Client: A glutamine on a target helix sits among several binder side chains, and I want to understand the site around it. The target is a bacterial DUF2241 domain-containing protein: MSGIKDITQLLASMEPTLNPQAFVFCTSQSLTLEQAAALNPLGLFMEAEGITLILTREGAQAAGLDTSSDFRQITLTVHSSLEAVGLTAAIATELAQAGISANVVAAYYHDHIFIPAADAQRALTALTQLQQRSAQA

The starting binder is a nanobody, numbered sequentially along its chain: QVQLVESGGGLVQAGGSLRLSCAASRSTSPFFLMGWYRQAPGKQRELVADILINGFANYADSVKGRFTIARDNAKNTAYLQMNSLKPEDTAVYYCNAGKGFSGDNELWGQGTQVTVSS

Predicted starting complex, target first:
Amino acid sequence: MSGIKDITQLLASMEPTLNPQAFVFCTSQSLTLEQAAALNPLGLFMEAEGITLILTREGAQAAGLDTSSDFRQITLTVHSSLEAVGLTAAIATELAQAGISANVVAAYYHDHIFIPAADAQRALTALTQLQQRSAQA
Amino acid sequence: QVQLVESGGGLVQAGGSLRLSCAASRSTSPFFLMGWYRQAPGKQRELVADILINGFANYADSVKGRFTIARDNAKNTAYLQMNSLKPEDTAVYYCNAGKGFSGDNELWGQGTQVTVSS
Repeated sequence: MSGIKDITQLLASMEPTLNPQAFVFCTSQSLTLEQAAALNPLGLFMEAEGITLILTREGAQAAGLDTSSDFRQITLTVHSSLEAVGLTAAIATELAQAGISANVVAAYYHDHIFIPAADAQRALTALTQLQQRSAQA
Repeated sequence: QVQLVESGGGLVQAGGSLRLSCAASRSTSPFFLMGWYRQAPGKQRELVADILINGFANYADSVKGRFTIARDNAKNTAYLQMNSLKPEDTAVYYCNAGKGFSGDNELWGQGTQVTVSS
């Protein structure tokens, strides 16, 4: 009961913001952490298969990477995203119902949603409408 | 077909200097990562230095402060300046390129001998 109300309050207070930059997800098995950091990635994840990097489209192109499958970033302005139980599920459900693929990164301050570039405007609209519906409840 | 061509090896006395060059045999897009490995007789091949397309350089501890790697992306060429050479630096030096995100095209040079006499 209270968890559903808390989720509604979190959804009502979020403000989806579309980053004007485009990004590429890539991986490397041969780079050291220092070399990966020198590429100035937006994000870096250590995985068993290698280092995952989120690079700007421009940074990826300068590195000689294929940039045809790029992503846009929607940031939710809700605070304390690590405590937002159920927020990710609500976001993912809304986007799935719209037929939109999403990759959610729950960072320290905010959730960030990476959407294929072709779907980014539809995703922003869907999340804005979800926020507005939740604010009117 | 792209090949890496090394030059600049040879015989030098301890304390001397050499400059290695490594160039692509054909015009290509700049390599993401270029560098040198070396192999002394009876030893495993080891990284000496490498350099990213953006100029970020990495060095083996044994050569830090003595060797400097640089690259010219317009010429798709890497350079290794080797100063204060020691007999322990004697090895075949191999140019390497194409590692990283696009590793399908990793290339190795044929190697150039560096011999440091006491």

Consultant: That is target Q35, which hydrogen-bonds to binder D50. Every structure and binding outcome here is a computed prediction, and none comes from an experiment.

Client: Binder F56, in CDR2, rests on target E34, Q35 and A38, and F101, in CDR3, on target C26, S28, L31, L53 and L65. True or false: F56Y+F101I changes binding very little.

Consultant: False; predicted binding improves, and this mutant becomes the baseline. Y56 keeps the same partners. I101 gives up target C26 and L53 but gains packing and a backbone-to-backbone hydrogen bond with A63, while binder G100 loses its bond to target S30. The smaller side chain may let the loop reseat, though neither replacement is isolated.

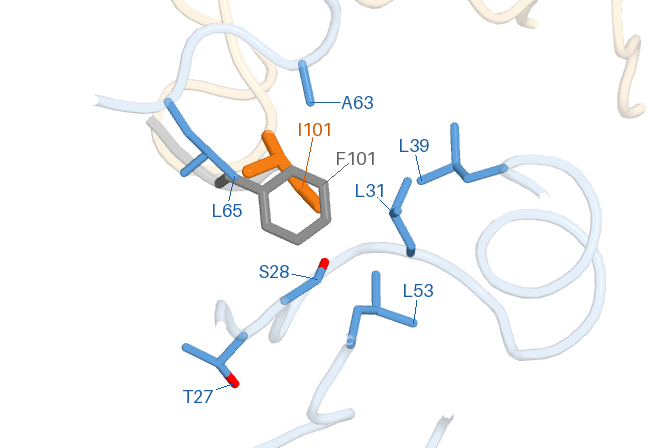
F101I near target L31, A63 and L65, with the old side chain gray, the new one orange and target residues blue. In every panel, a dashed line is a polar contact in that particular model; the text counts only contacts that most of the models share.

Client: Binder F32, in CDR1, contacts target L31, L39 and A63, while D50 and Y56 share Q35. Does F32L+D50S+Y56R reduce the binder's hold?

Consultant: Yes, the predicted hold is greatly reduced, and no reliable pose emerges. Losing two rings and a charged hydrogen-bond acceptor together may be too much.

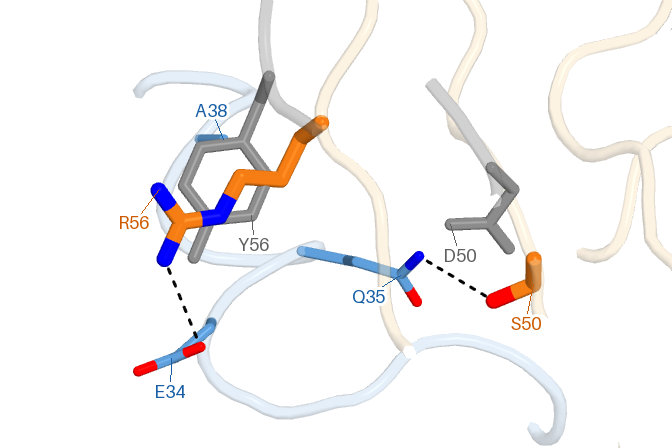
Y56R and D50S beside target E34, Q35 and A38.

Client: F32K+I53V+Y56W replaces the same two rings, plus binder I53, which grazes target A62. Keep, cut or indifferent?

Consultant: Cut; modelled binding is far worse, with no dependable placement. Lysine's charge would plausibly sit badly among the target's leucines, but the other replacements may contribute.

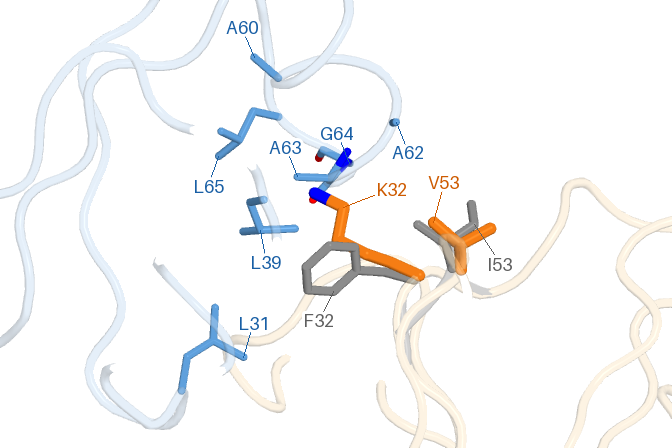
F32K and I53V overlaid on the baseline pose, near target L31, L39, A62 and A63.

Client: Binder N58 only brushes target Q35. How would a mutant carrying N58L fare?

Consultant: It is predicted to be on par with the baseline, which stays. Leucine packs against Q35, but binder I101 loses its S28 contact and its hydrogen bond to A63, perhaps cancelling the gain.

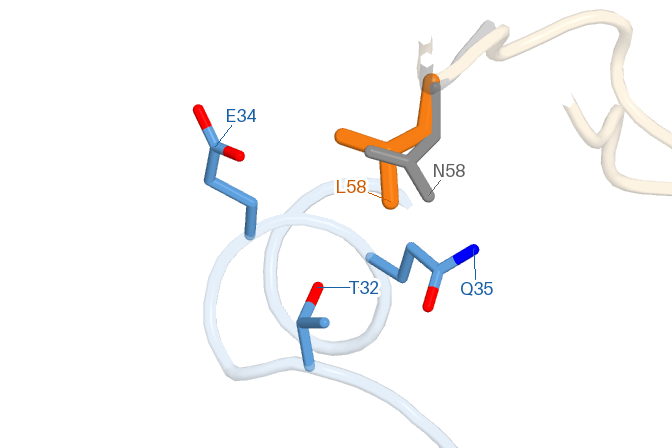
N58L beside target T32, E34 and Q35.

Client: Binder G100 lightly touches target A63 and G64. Would G100S raise or lower binding?

Consultant: It is expected to raise it, and joins the baseline. Serine settles against G64, so it may fill a small gap or steady the loop, being less flexible than glycine.

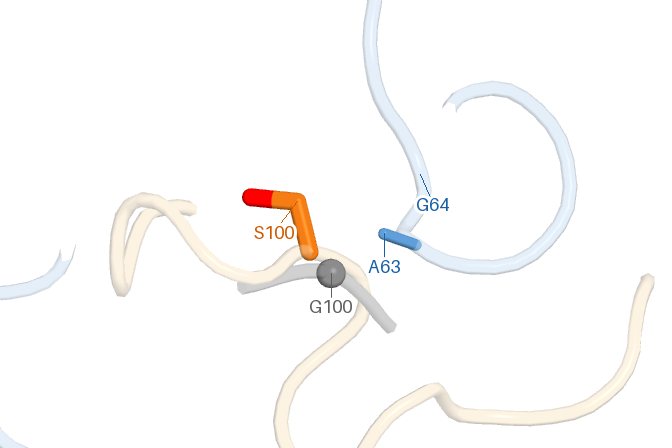
G100S beside target A63 and G64.

Client: Y56G+S100R+I101N replaces that serine, the ring over target Q35, and the isoleucine now against target C26, S28, L31, A63 and L65. What happens to affinity?

Consultant: Predicted affinity falls sharply, and the pose is unresolved. Ring loss, crowding by arginine and a polar amide in a greasy patch are all possible causes.

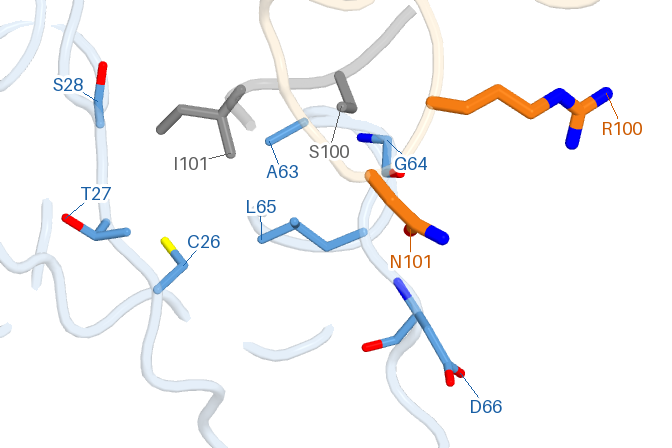
I101N and S100R overlaid on the baseline pose, near target C26, S28, A63, G64 and L65.

Client: Binder L52 lies against target Q35 and L39, and N54 hydrogen-bonds to the backbone of target A38. True or false: L52G+N54S makes little difference.

Consultant: False; computed binding deteriorates badly, leaving no trustworthy pose. Glycine removes a nonpolar side chain, and serine may be too short for that bond.

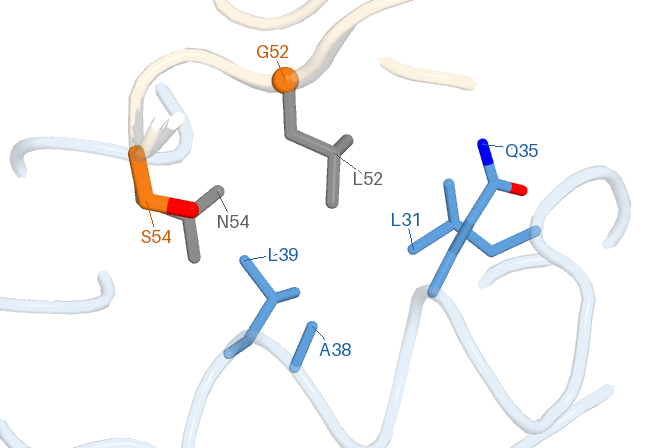
N54S and L52G overlaid on the baseline pose, near target Q35, A38 and L39.

Client: In the present baseline, binder N58 leans on target Q35. Does N58T loosen the hold?

Consultant: No, the modelled hold is about the same, so the baseline stands. Threonine hydrogen-bonds to Q35, which may merely replace a bond to water.

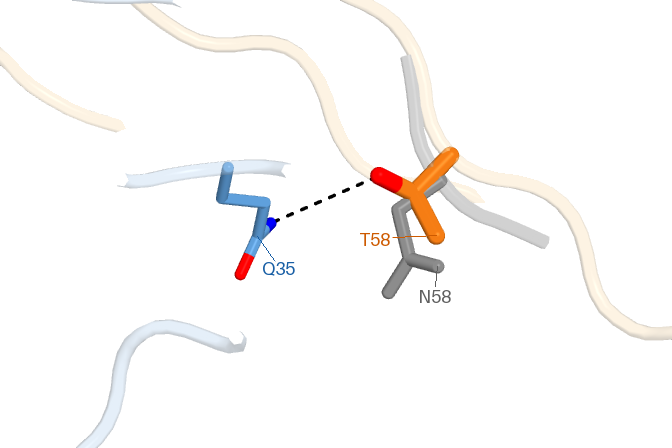
N58T beside target Q35.

Client: Binder N105, in CDR3, has no lasting target contact. Give me a call on N105G.

Consultant: Indifferent; predicted binding is flat, and N105 stays. Glycine finds no steady partner either, which probably explains it.

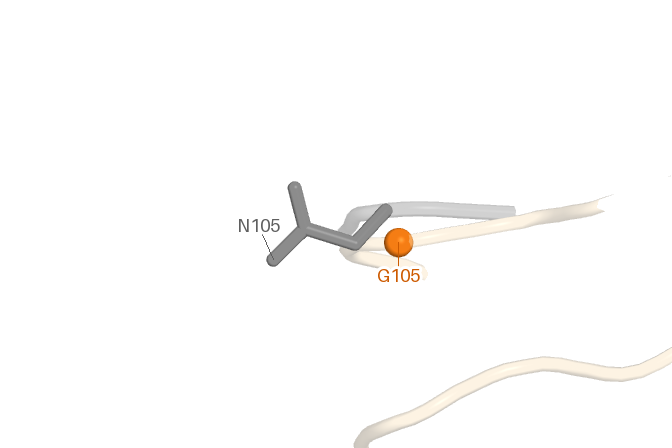
N105G, with no target residue close enough to draw.

Client: Binder L33 skims target Q35, N58 rests on it, and S102 skims target T27. Were the binder to carry L33I+N58T+S102N, how would it fare?

Consultant: Better, by prediction, and this becomes the baseline. I33 and T58 only graze Q35, and N102 grazes target T27 and L65, so the contacts don't explain the gain. N58T alone is neutral, which points to the other replacements or the combination.

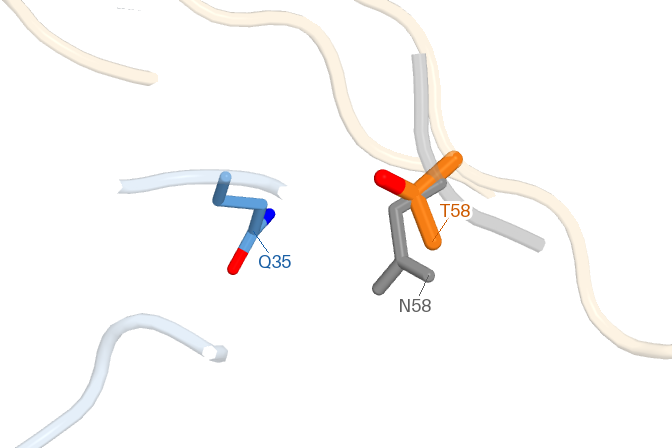
N58T in the triple mutant, beside target Q35.

Client: Binder L52 and Y56 cover the helix around target Q35, and K99 brushes target A63 and G64. Describe the change in affinity from L52Y+Y56Q+K99Q.

Consultant: Predicted affinity falls steeply, without a credible pose. Tyrosine may be too bulky at 52, and glutamine may cover the helix poorly at 56, but the effects can't be separated.

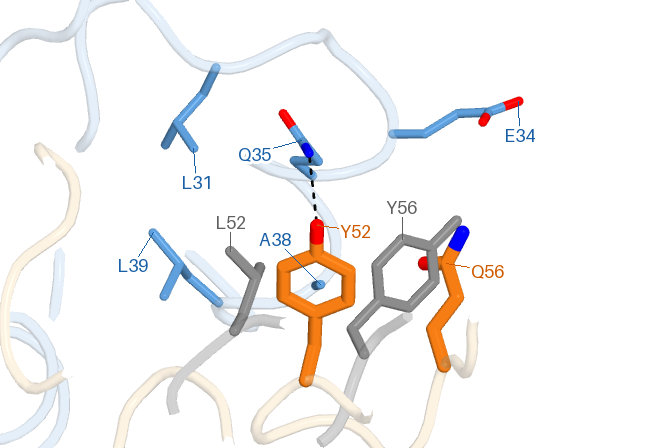
L52Y and Y56Q beside target E34, Q35, A38 and L39.

Client: Binder T28, in CDR1, makes no consistent contact. Would T28I be expected to raise or lower binding?

Consultant: Neither; computed binding is essentially unchanged, and the baseline remains. Isoleucine also fails to engage the target, so its added nonpolar surface presumably goes unused.

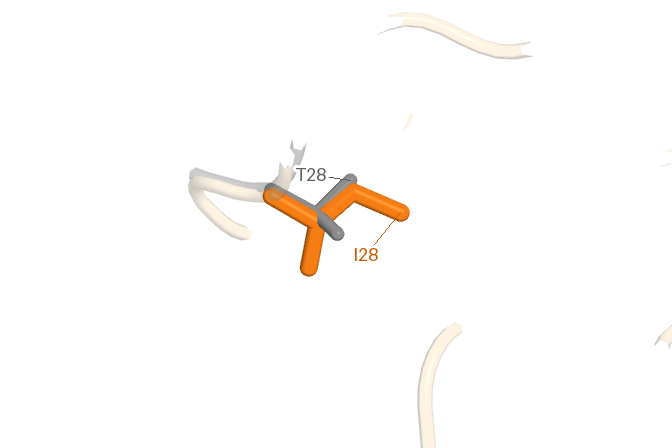
T28I, with no target residue near enough to show.

Client: Binder Y56 spans target E34, Q35 and A38, while T58 just reaches Q35. True or false: Y56N+T58Y changes binding very little.

Consultant: False; predicted binding deteriorates severely, and the binder's placement is uncertain. A ring at 58 apparently cannot stand in for one at 56.

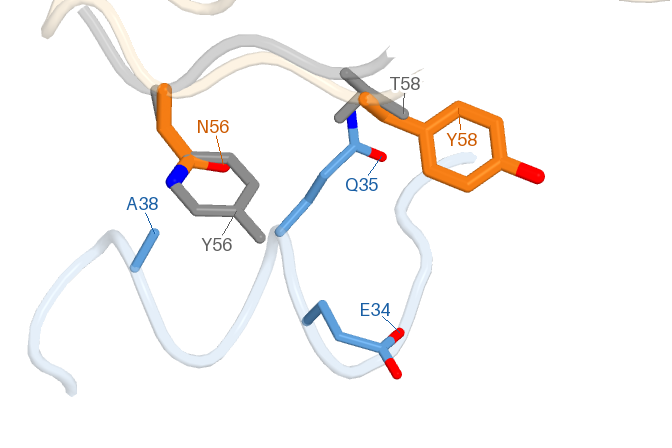
Y56N and T58Y beside target E34, Q35 and A38.

Client: Binder I33 and T58 graze target Q35, and S100 sits against target G64. Does I33N+T58I+S100G weaken the hold?

Consultant: Yes, the modelled hold is much weaker. I58 packs against Q35, but N33 and G100 have no steady contact. Binder I101 trades its packing and bond with A63 for backbone hydrogen bonds to target S28 and S30, and binder I53 leaves A62. Restoring glycine may let CDR3 slip, although it isn't isolated here.

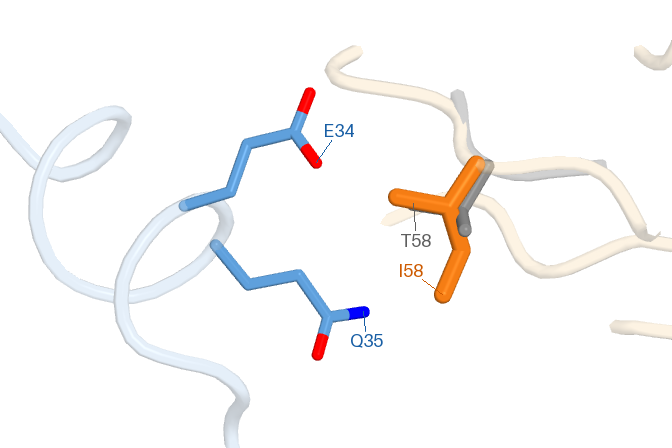
T58I beside target E34 and Q35.

Client: Y56L alone replaces the ring lying across target E34, Q35 and A38. Keep, cut or indifferent?

Consultant: Cut; predicted binding worsens greatly. Leucine retains only Q35, and binder I53 loses target A62. A nonpolar side chain seems insufficient without the ring's breadth.

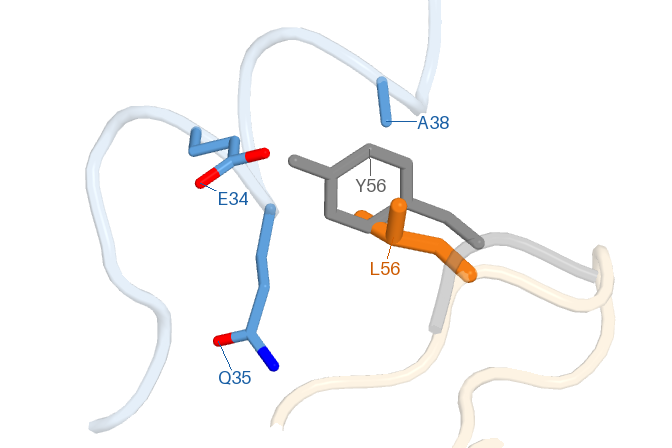
Y56L beside target E34, Q35 and A38.

Client: Starting from the same tyrosine contacts, how would Y56I fare?

Consultant: It is predicted to do far worse than the baseline. Isoleucine retains only target A38, and binder I53 again loses A62. A branched side chain probably cannot span the helix as a flat ring does.

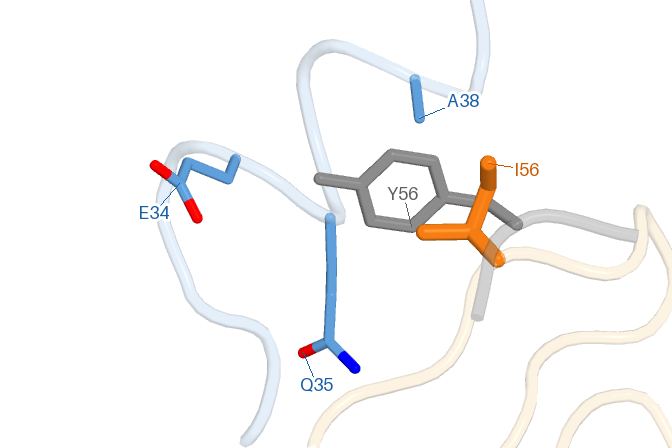
Y56I beside target E34, Q35 and A38.

Client: Which design comes out best overall?

Consultant: The one carrying L33I+F56Y+N58T+G100S+F101I+S102N. It has a confidently modelled interface and is predicted to bind far better than the start: QVQLVESGGGLVQAGGSLRLSCAASRSTSPFFIMGWYRQAPGKQRELVADILINGYATYADSVKGRFTIARDNAKNTAYLQMNSLKPEDTAVYYCNAGKSINGDNELWGQGTQVTVSS

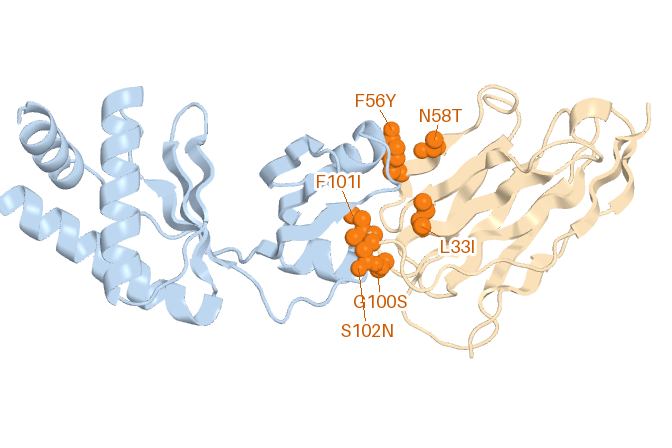
The final complex, with the target pale blue, the binder pale orange and side chains that differ from the start as orange spheres.

Client: So what does this target want from a binder?

Consultant: The predictions most clearly favor an aromatic ring at binder position 56, tyrosine in the best design, across target E34, Q35 and A38. In CDR3 they favor serine over glycine at 100, against target G64, and a nonpolar isoleucine at 101, near L31 and L65 with its backbone bonded to A63.

They also favor keeping binder F32, L52 and I53 for nonpolar packing, and D50 and N54 for hydrogen bonds to target Q35 and the A38 backbone, though that evidence comes from combined replacements. Single replacements at binder 28, 58 and 105 offer little. The predictions argue against aliphatic side chains at 56 and, less directly, against glycine, polar or charged residues at the nonpolar contacts.